Side-chain replacements in a nanobody against an anti-sigma factor antagonist

A binder at this site on the Geodermatophilaceae anti-sigma factor antagonist had to accommodate two kinds of chemistry. A strand edge offered backbone hydrogen bonds, while a neighbouring helix presented acidic groups close to small nonpolar side chains. Covering the nonpolar surface without depriving the charges of water or a partner was the chemical problem. All structures and outcomes described here were computed, and none rests on a binding measurement.

Target sequence: MTAAPVPDLVSIDVTGSTATGVLLTVRGEVDSSTAPQLREVLDTAFADGVPTLTIDLDAVTFLDSAGLCVLASAHRRATEAGVALRVLASSRAVVRPLQITGLYDLLAVEQPSSGAGVGAA

Starting nanobody (VHH): QVQLQESGGGLVQAGGSLRLSCATSTHIFSLILMAWFRQAPGKEREFVAVLLGGRGRTDYANSVKNRFTISRDNAKNTVYLQMNSLKPEDTAVYYCAASRIYRLLTRPEEYANWGQGTQVTVSS

Here is the predicted structure of the unmutated complex.
């Protein structure tokens, strides 16, 4: 059986404008096999010099250390490039790993809509 | 909505070359997936080549590998298909397609935005 691309483990939907701000809507699982796709799109956005970059993780169902590394690297790169980085998440699958590693506070993670806090659980 | 317009098709002799262009109307051109498909008379639309975003990752159908090259010019919001060593079997309408999903997509049903097509005819 020939190898085929692994379908639908992660999808990244790109919207907005490179001139005013880009939104990345991530769905599925971010792990060692899929994190390179997220890193690649982030690298491209930083190279384009976007003024703001939002990563919406609210449809992510699994986030492991590979994904956490990509997000930590995105924070560093945004700081160095002067890009306003926003990370949106409210699901347990994403918020919990971010909290355990200290990245939740470092990334100043936001709720995607109502502004309801994490403590509302 | 992304508008796509192909150009550069025509009649060419076997062994010749053509370059197809696909102009786009998007504000995120460097971040979108761009692909070429083709459809010969009586056949289903088939994958030719795909270019994934900024780093330029590409994939090709086996039938065109090493003869066709997909590329882009971000300043012109344009994707190209350079077709070398053309064969009569390459005769088809060539379509450009776009997706905001950042993943290599090779099936036509995965694309929501399509151009109207440009005819390429390769004579023996």
């Amino acid at each position: 059986m020939t190898a085929a691309p692994v379908p639908d483990l992660v999808s990244i939907d790109v919207t907005g404008s490179t001139a005013t701000g880009v939104l990345l809507t991530v769905r599925g699982e971010v792990d060692s096999s899929t994190a390179p796709q997220l890193r690649e799109v982030l690298d491209t956005a930083f190279a384009d010099g976007v003024p703001t970059l939002t990563i919406d993780l609210d449809a992510v169902t699994f986030l492991d250390s590979a994904g956490l590394c990509v997000l930590a690297s995105a924070h560093r790169r945004a700081t160095e490039a002067g890009v306003a980085l926003r990370v949106l998440a409210s699901s347990r699958a994403v918020v919990r790993p971010l909290q355990i590693t200290g990245l939740y506070d470092l990334l100043a993670v936001e709720q995607p809509s109502s502004g309801a806090g994490v403590g509302a659980a | 909505q992304v508008q796509l317009q192909e150009s550069g098709g025509g009649l060419v002799q076997a062994g010749g070359s053509l370059r197809l262009s696909c102009a786009t109307s998007t504000h995120i051109f460097s971040l979108i997936l761009m692909a070429w498909f083709r459809q010969a008379p009586g056949k289903e639309r088939e994958f030719v080549a795909v270019l994934l975003g900024g780093r330029g990752r590409t994939d090709y159908a086996n039938s065109v590998k090493n003869r066709f090259t997909i590329s882009r010019d971000n300043a012109k919001n344009t994707v190209y298909l350079q077709m070398n060593s053309l064969k009569p079997e390459d005769t088809a309408v060539y379509y450009c397609a776009a997706s905001r999903i950042y993943r290599l997509l090779t099936r036509p049903e995965e694309y929501a935005n399509w151009g109207q097509g440009t005819q390429v005819t390769v004579s023996s």

Residues are numbered sequentially along each chain, without an antibody numbering scheme. In the starting model, the binder's CDR1 lay against the target's Val14–Thr18 segment and the helix around Thr44. CDR2 faced the helix acids Glu40 and Asp43, and CDR3 paired with the target's strand at Ile12 and Val14. Each variant was made from, and compared with, the current lead, initially the starting design.

(1) Gly54→Leu added a branched side chain in CDR2, where the glycine had only grazed the target's Thr44. The variant ranked far worse and was dropped. No reliable pose was obtained, so there were no new contacts to interpret. Glycine allows tight turns and close approaches, and leucine may have interfered with either.

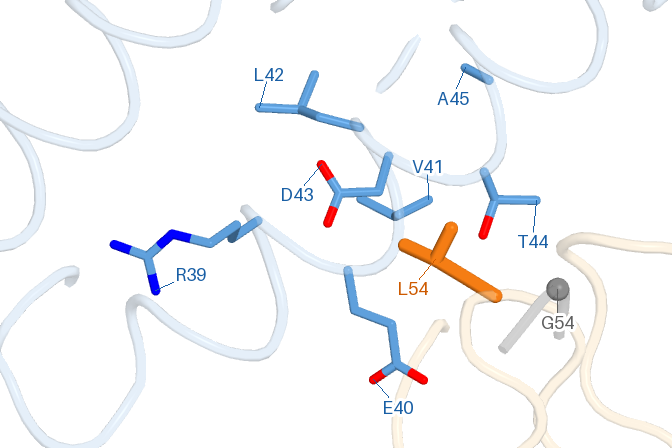
Gly54→Leu laid onto the earlier design's pose near target Glu40, Asp43 and Thr44, with the old side chain in gray, the new one in orange and target residues in blue. In every panel, a dashed line is a polar contact in that particular model; a bond that most other predictions lack is treated as absent in the text.

(2) Ile28→Tyr/Gly54→Leu combined the same leucine with an aromatic ring in CDR1. Ile28 had packed against the target's Val14, Thr15 and Ser17, and Gly54 had lain at the edge of Thr44. The predicted effect was negative, and the starting design was retained. Tyr28 touched only Gly16 and Ser17, while Leu54 rested on Thr44. The binder also lost the His27 backbone pairing with Thr18, the Arg55 packing on Glu40 and the Arg57 salt bridge to Glu40. Leu54 could evidently fit in a pose, but both loops appeared disturbed, and the cost could not be assigned to either replacement.

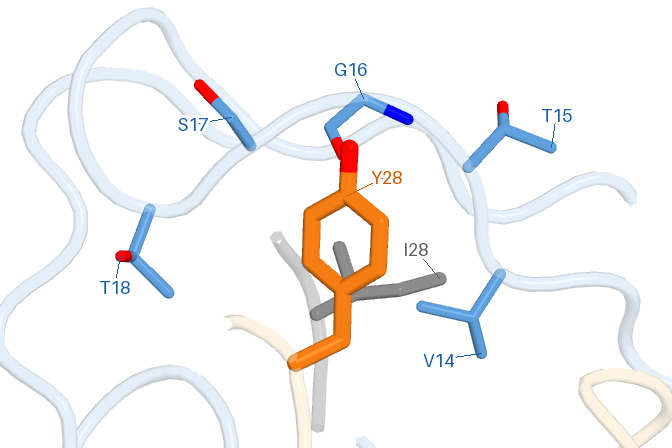
Ile28→Tyr beside target residues Val14 to Thr18.

(3) Tyr102→Trp enlarged a CDR3 residue that paired with the backbone of the target's Ile12 and packed against Ile12, Glu40 and Val41. This replacement was predicted to stabilize the complex, and the variant became the current lead. Trp102 kept those contacts, reached Thr44 and formed a hydrogen bond to Glu40, while the binder's Arg100 gained packing on Val14. The indole probably suited this junction of strand and helix because it could cover more nonpolar surface and still offer a donor to the acid.

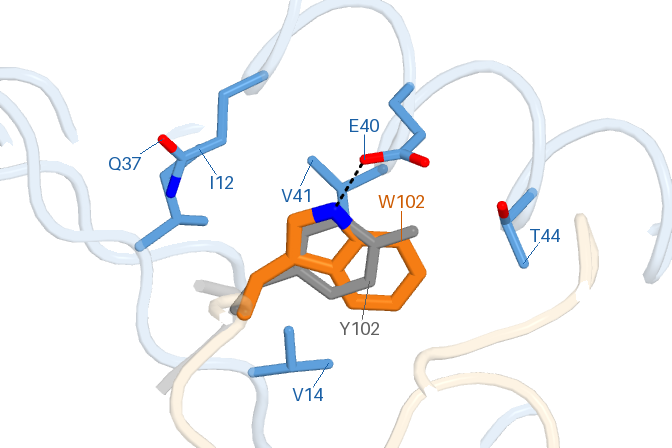
Tyr102→Trp among target Ile12, Val14, Gln37, Glu40, Val41 and Thr44.

(4) Arg55→Ala/Arg100→Ser removed two positive charges. Arg55 in CDR2 had formed a salt bridge with the target's Asp43, and Arg100 in CDR3 had paired with the Val14 backbone and packed on Val14 and Thr15. The variant ranked better, and both replacements were carried forward. Ala55 made no persistent contact, whereas Ser100 preserved the backbone pairing and hydrogen-bonded to Asp13. A short hydroxyl may have served the strand more economically than a flexible arginine, and exposed salt bridges often contribute little. The two effects were not separated.

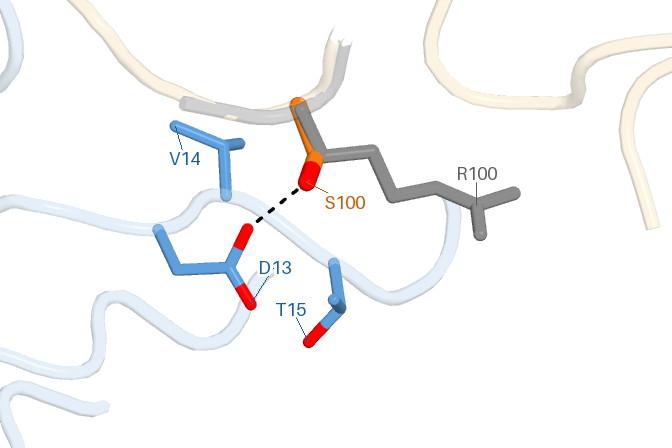
Arg100→Ser next to target Asp13, Val14 and Thr15.

(5) Leu52→Val shortened a CDR2 residue that had made only marginal contact with the target's Glu40. The predicted effect was strongly negative, so the current lead stood. Val52 had no consistent target contact. Losing so slight an interaction hardly explained the result, and the leucine may instead have supported the binder's own loops.

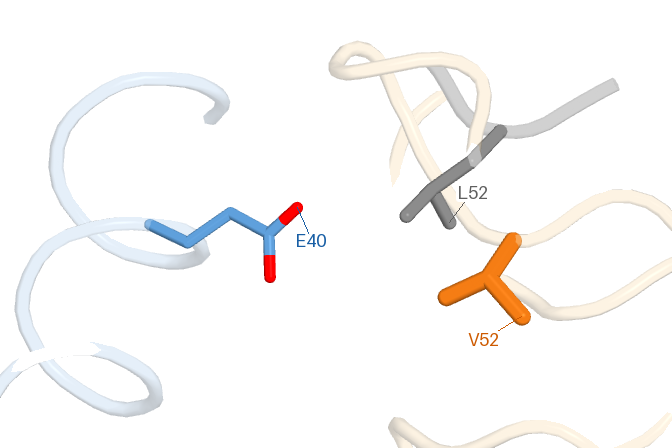
Leu52→Val with target Glu40.

(6) His27→Tyr/Gly54→Arg altered CDR1 and CDR2 together. His27 had packed on the target's Ser17 and hydrogen-bonded to Thr18 through its backbone, while Gly54 had skimmed Thr44. The ranking was essentially unchanged, and the variant was not adopted. Tyr27 packed on Ser17 and Thr18 without those hydrogen bonds, and the binder's Ile28 lost Ser17. Arg54 reached Ala47 and formed a salt bridge with Asp48. Gains at the helix may have offset losses at the loop, or both may have mattered little.

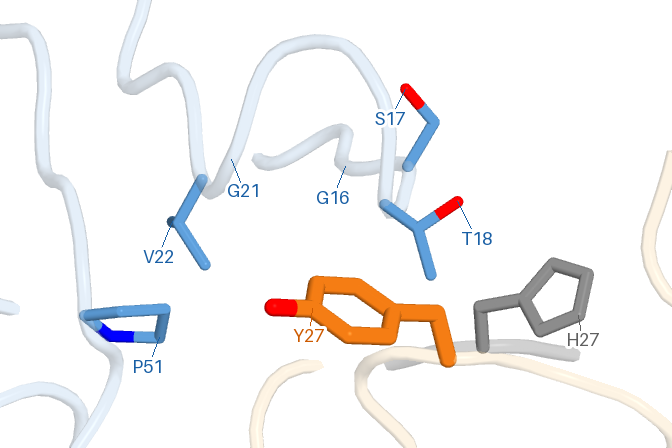
His27→Tyr near target Gly16, Ser17, Thr18 and Val22.

(7) Leu31→Ile moved the branch point of a CDR1 side chain seated against the target's Val14, Val22, Thr44 and Ala45. It was predicted to destabilize the complex and was set aside. Ile31 retained all four partners and added Thr18, so no lost contact accounted for the decline. Branching next to the backbone may have fitted this nonpolar patch less well or strained the loop.

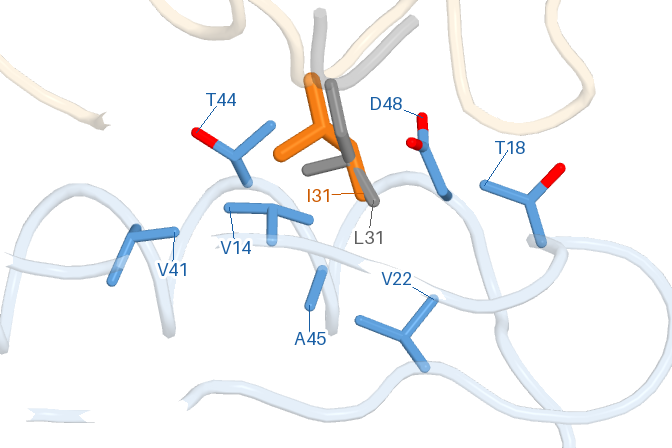
Leu31→Ile against target Val14, Thr18, Val22, Thr44 and Ala45.

(8) Leu31→Thr/Gly54→Leu placed a small polar residue where Leu31 had covered the target's Val14, Val22, Thr44 and Ala45, and a leucine where Gly54 had brushed Thr44. The variant ranked far below the current lead, which was kept. The modelled pose was too uncertain to yield contacts. Threonine would be expected to cover a nonpolar patch poorly, but Gly54→Leu alone had caused a similar loss in the starting design, so threonine's share was unknown.

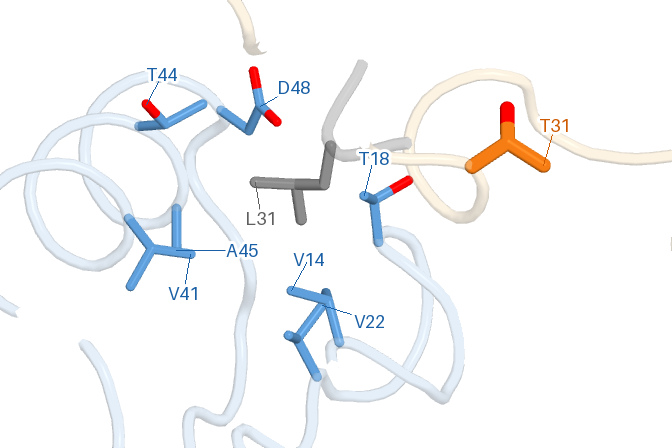
Leu31→Thr laid onto the earlier design's pose, near target Val14, Val22, Thr44 and Ala45.

(9) Ala55→Arg/Trp102→Tyr restored two starting residues. Ala55 had lacked a regular partner, while Trp102 had paired with the target's Ile12, hydrogen-bonded to Gln37 and Glu40, and packed on Glu40, Val41 and Thr44. The pair was predicted to destabilize the complex substantially and was not retained. Arg55 packed on Glu40 without recovering its Asp43 salt bridge. Tyr102 kept the backbone pairing, packed on Val14, Glu40 and Val41, and hydrogen-bonded to Thr44, but lost the bonds to Gln37 and Glu40. This agreed with the preference for tryptophan in variant 3, although Arg55 may also have contributed.

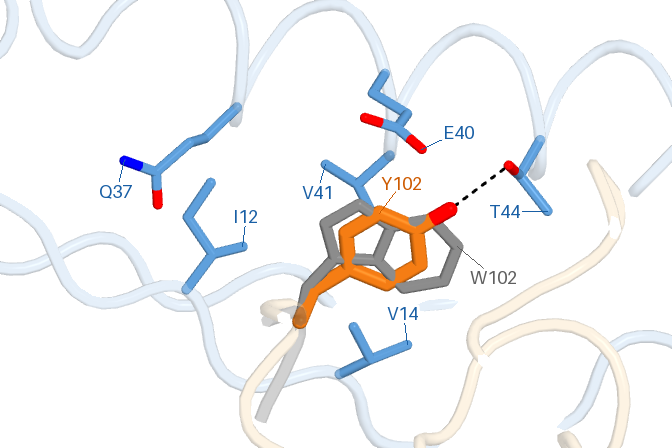
Trp102→Tyr among target Ile12, Val14, Gln37, Glu40, Val41 and Thr44.

(10) Leu52→Ile exchanged the CDR2 leucine, which lay just within reach of the target's Glu40, for its isomer. The ranking was much worse, and Leu52 stayed. Ile52 brushed Glu40 as before, and the binder's Arg57 gained packing on that residue, so the contacts did not explain the loss. Because size and hydrophobicity were preserved, side-chain shape was the likelier cause, and both valine and isoleucine branch next to the backbone.

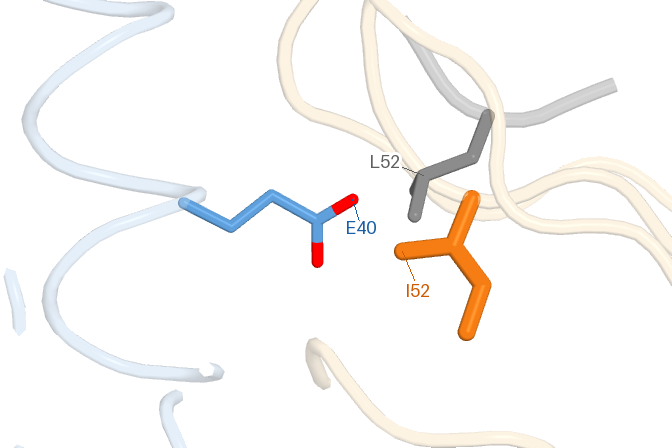
Leu52→Ile with target Glu40.

(11) Leu33→Thr introduced a smaller, more polar residue at a CDR1 position that had no sustained target contact. The predicted effect was positive, and this variant became the current lead. Thr33 also stayed clear of the target, although the binder's Arg57 gained packing on Glu40. That contact had also appeared in variant 10 and was therefore an insufficient explanation. The benefit was presumably indirect, perhaps through more room for the neighbouring loops to settle.

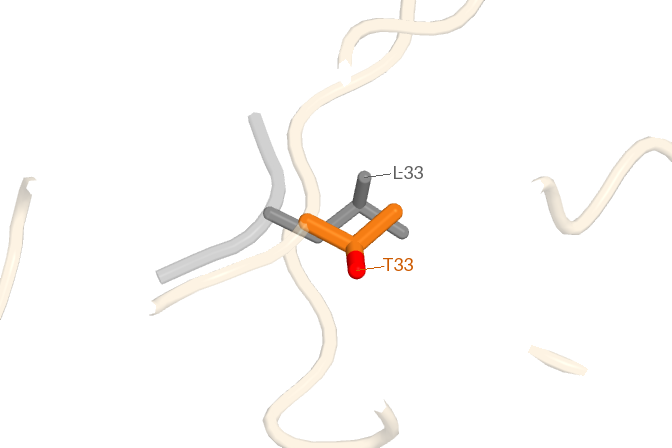
Leu33→Thr, with no target residue close enough to be drawn.

(12) Leu31→Val trimmed the CDR1 side chain that spanned the target's Val14, Val22, Thr44 and Ala45. Strong destabilization of the complex was predicted, and the variant was discarded. Val31 no longer reached Val22. Although the binder's Ala55 gained contact with Glu40, His27 lost its backbone pairing with Thr18 and Ile101 lost its packing on Asp13. Together with the isoleucine result, this suggested that the patch favored both the reach of leucine and its more distant branch point.

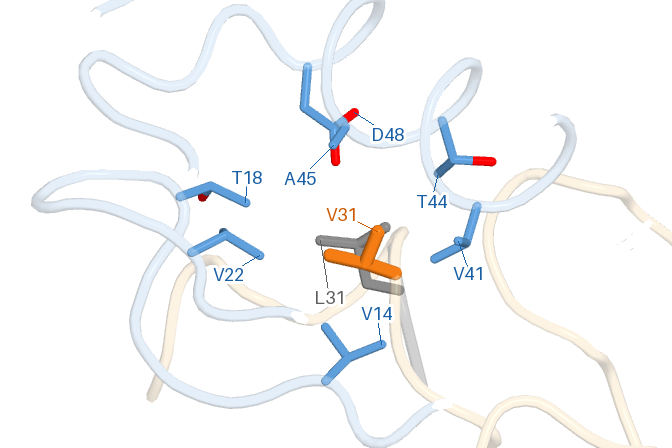
Leu31→Val against target Val14, Val22, Thr44 and Ala45.

(13) Ile28→Thr/Ser100→Arg changed two residues along the target's strand and adjoining loop. Ile28 had packed along the whole Val14–Thr18 stretch, and Ser100 had hydrogen-bonded to Asp13 and the Val14 backbone. The variant ranked worse and did not replace the current lead. Thr28 contacted only Ser17. Arg100 kept the backbone pairing and packed on Thr15 but made no bond to Asp13, which also lost its contact with the binder's Ile101. Reduced nonpolar coverage and the missing serine hydrogen bond were both plausible causes.

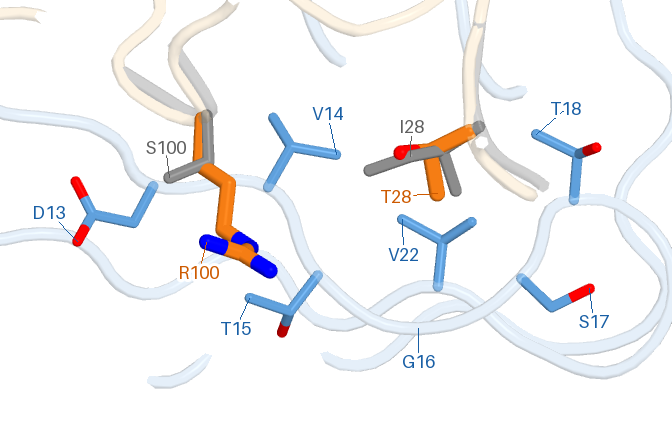
Ile28→Thr/Ser100→Arg along target residues Asp13 to Thr18.

(14) Gly54→Ile put a rigid nonpolar side chain in CDR2, where glycine had made glancing contact with the target's Thr44. The predicted effect was negative, and glycine was retained. Ile54 only skirted Thr44 and Asp48, and the binder's Arg103 lost its hydrogen bond to the Val10 backbone. Like leucine, isoleucine offered nothing to the nearby acid, whereas arginine had paired with it in variant 6. Nonpolar bulk therefore seemed a likelier problem than size alone.

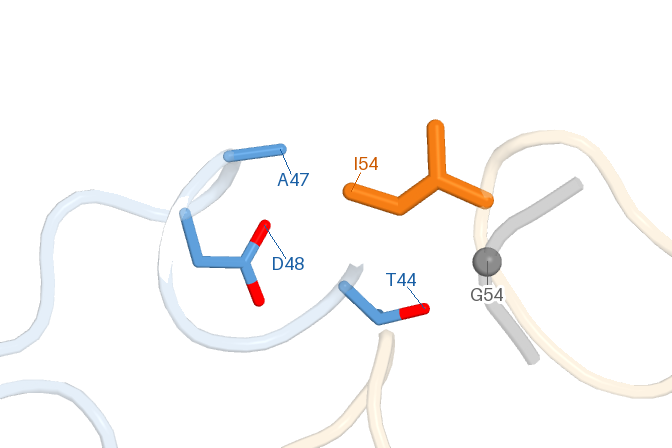
Gly54→Ile near target Thr44, Ala47 and Asp48.

(15) Leu52→Trp installed a large aromatic group in place of the CDR2 leucine and its faint contact with the target's Glu40. The variant ranked far worse and was dropped. Trp52 found no steady partner on the target. The binder's Ala55 gained a backbone hydrogen bond to Glu40, but Ile28 lost Thr15 and Gly16, and Trp102 lost its packing on Ile12. These changes in other loops supported the inference that Leu52 helped to organize the binding surface.

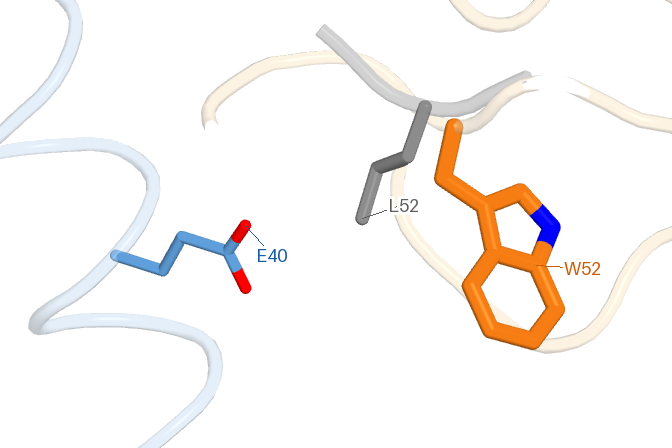
Leu52→Trp with target Glu40.

The best design overall was variant 11, which carried Leu33→Thr/Arg55→Ala/Arg100→Ser/Tyr102→Trp. It ranked far better than the starting design, and its interface was predicted with confidence.

Final nanobody: QVQLQESGGGLVQAGGSLRLSCATSTHIFSLITMAWFRQAPGKEREFVAVLLGGAGRTDYANSVKNRFTISRDNAKNTVYLQMNSLKPEDTAVYYCAASSIWRLLTRPEEYANWGQGTQVTVSS

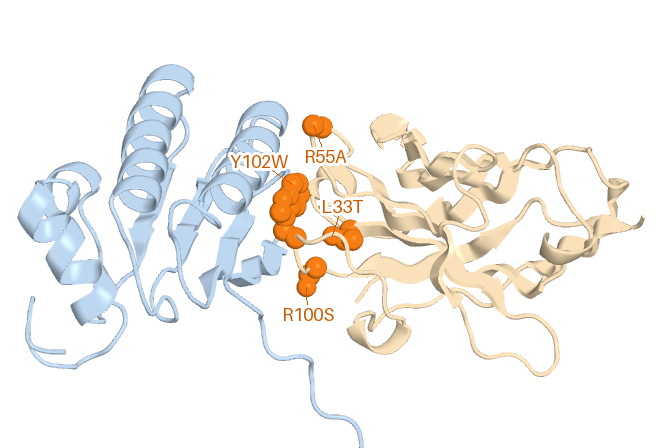
The whole final complex, with the target in pale blue, the binder in pale orange and the side chains that differ from the start as orange spheres.

For this target, the predictions favored a binder that combined backbone pairing with closely fitted nonpolar side chains. In CDR3, they favored tryptophan at 102, pairing with the target's Ile12, covering Val41 and Thr44 and hydrogen-bonding to Glu40. Serine at 100 bonded to Asp13 and Val14, although it was only assessed alongside other replacements. In CDR1, leucine at 31 best suited the Val14, Val22, Thr44 and Ala45 patch, and isoleucine at 28 covered Val14–Thr18 more fully than tyrosine or threonine did in paired replacements. The binder's His27, Ser30, Arg57 and Arg103 supplied polar contacts to Thr18, Asp48, Glu40 and Val10, respectively, though none was tested alone.

Behind these contacts, the predictions favored leucine at binder position 52 and threonine at 33, despite little or no direct contact with the target. They disfavored side chains branched next to the backbone at 31 and 52, tryptophan at 52, and nonpolar bulk in place of Gly54. Additional arginines at 55 and 100 showed no predicted advantage in the combinations tried, despite the acidity of the site.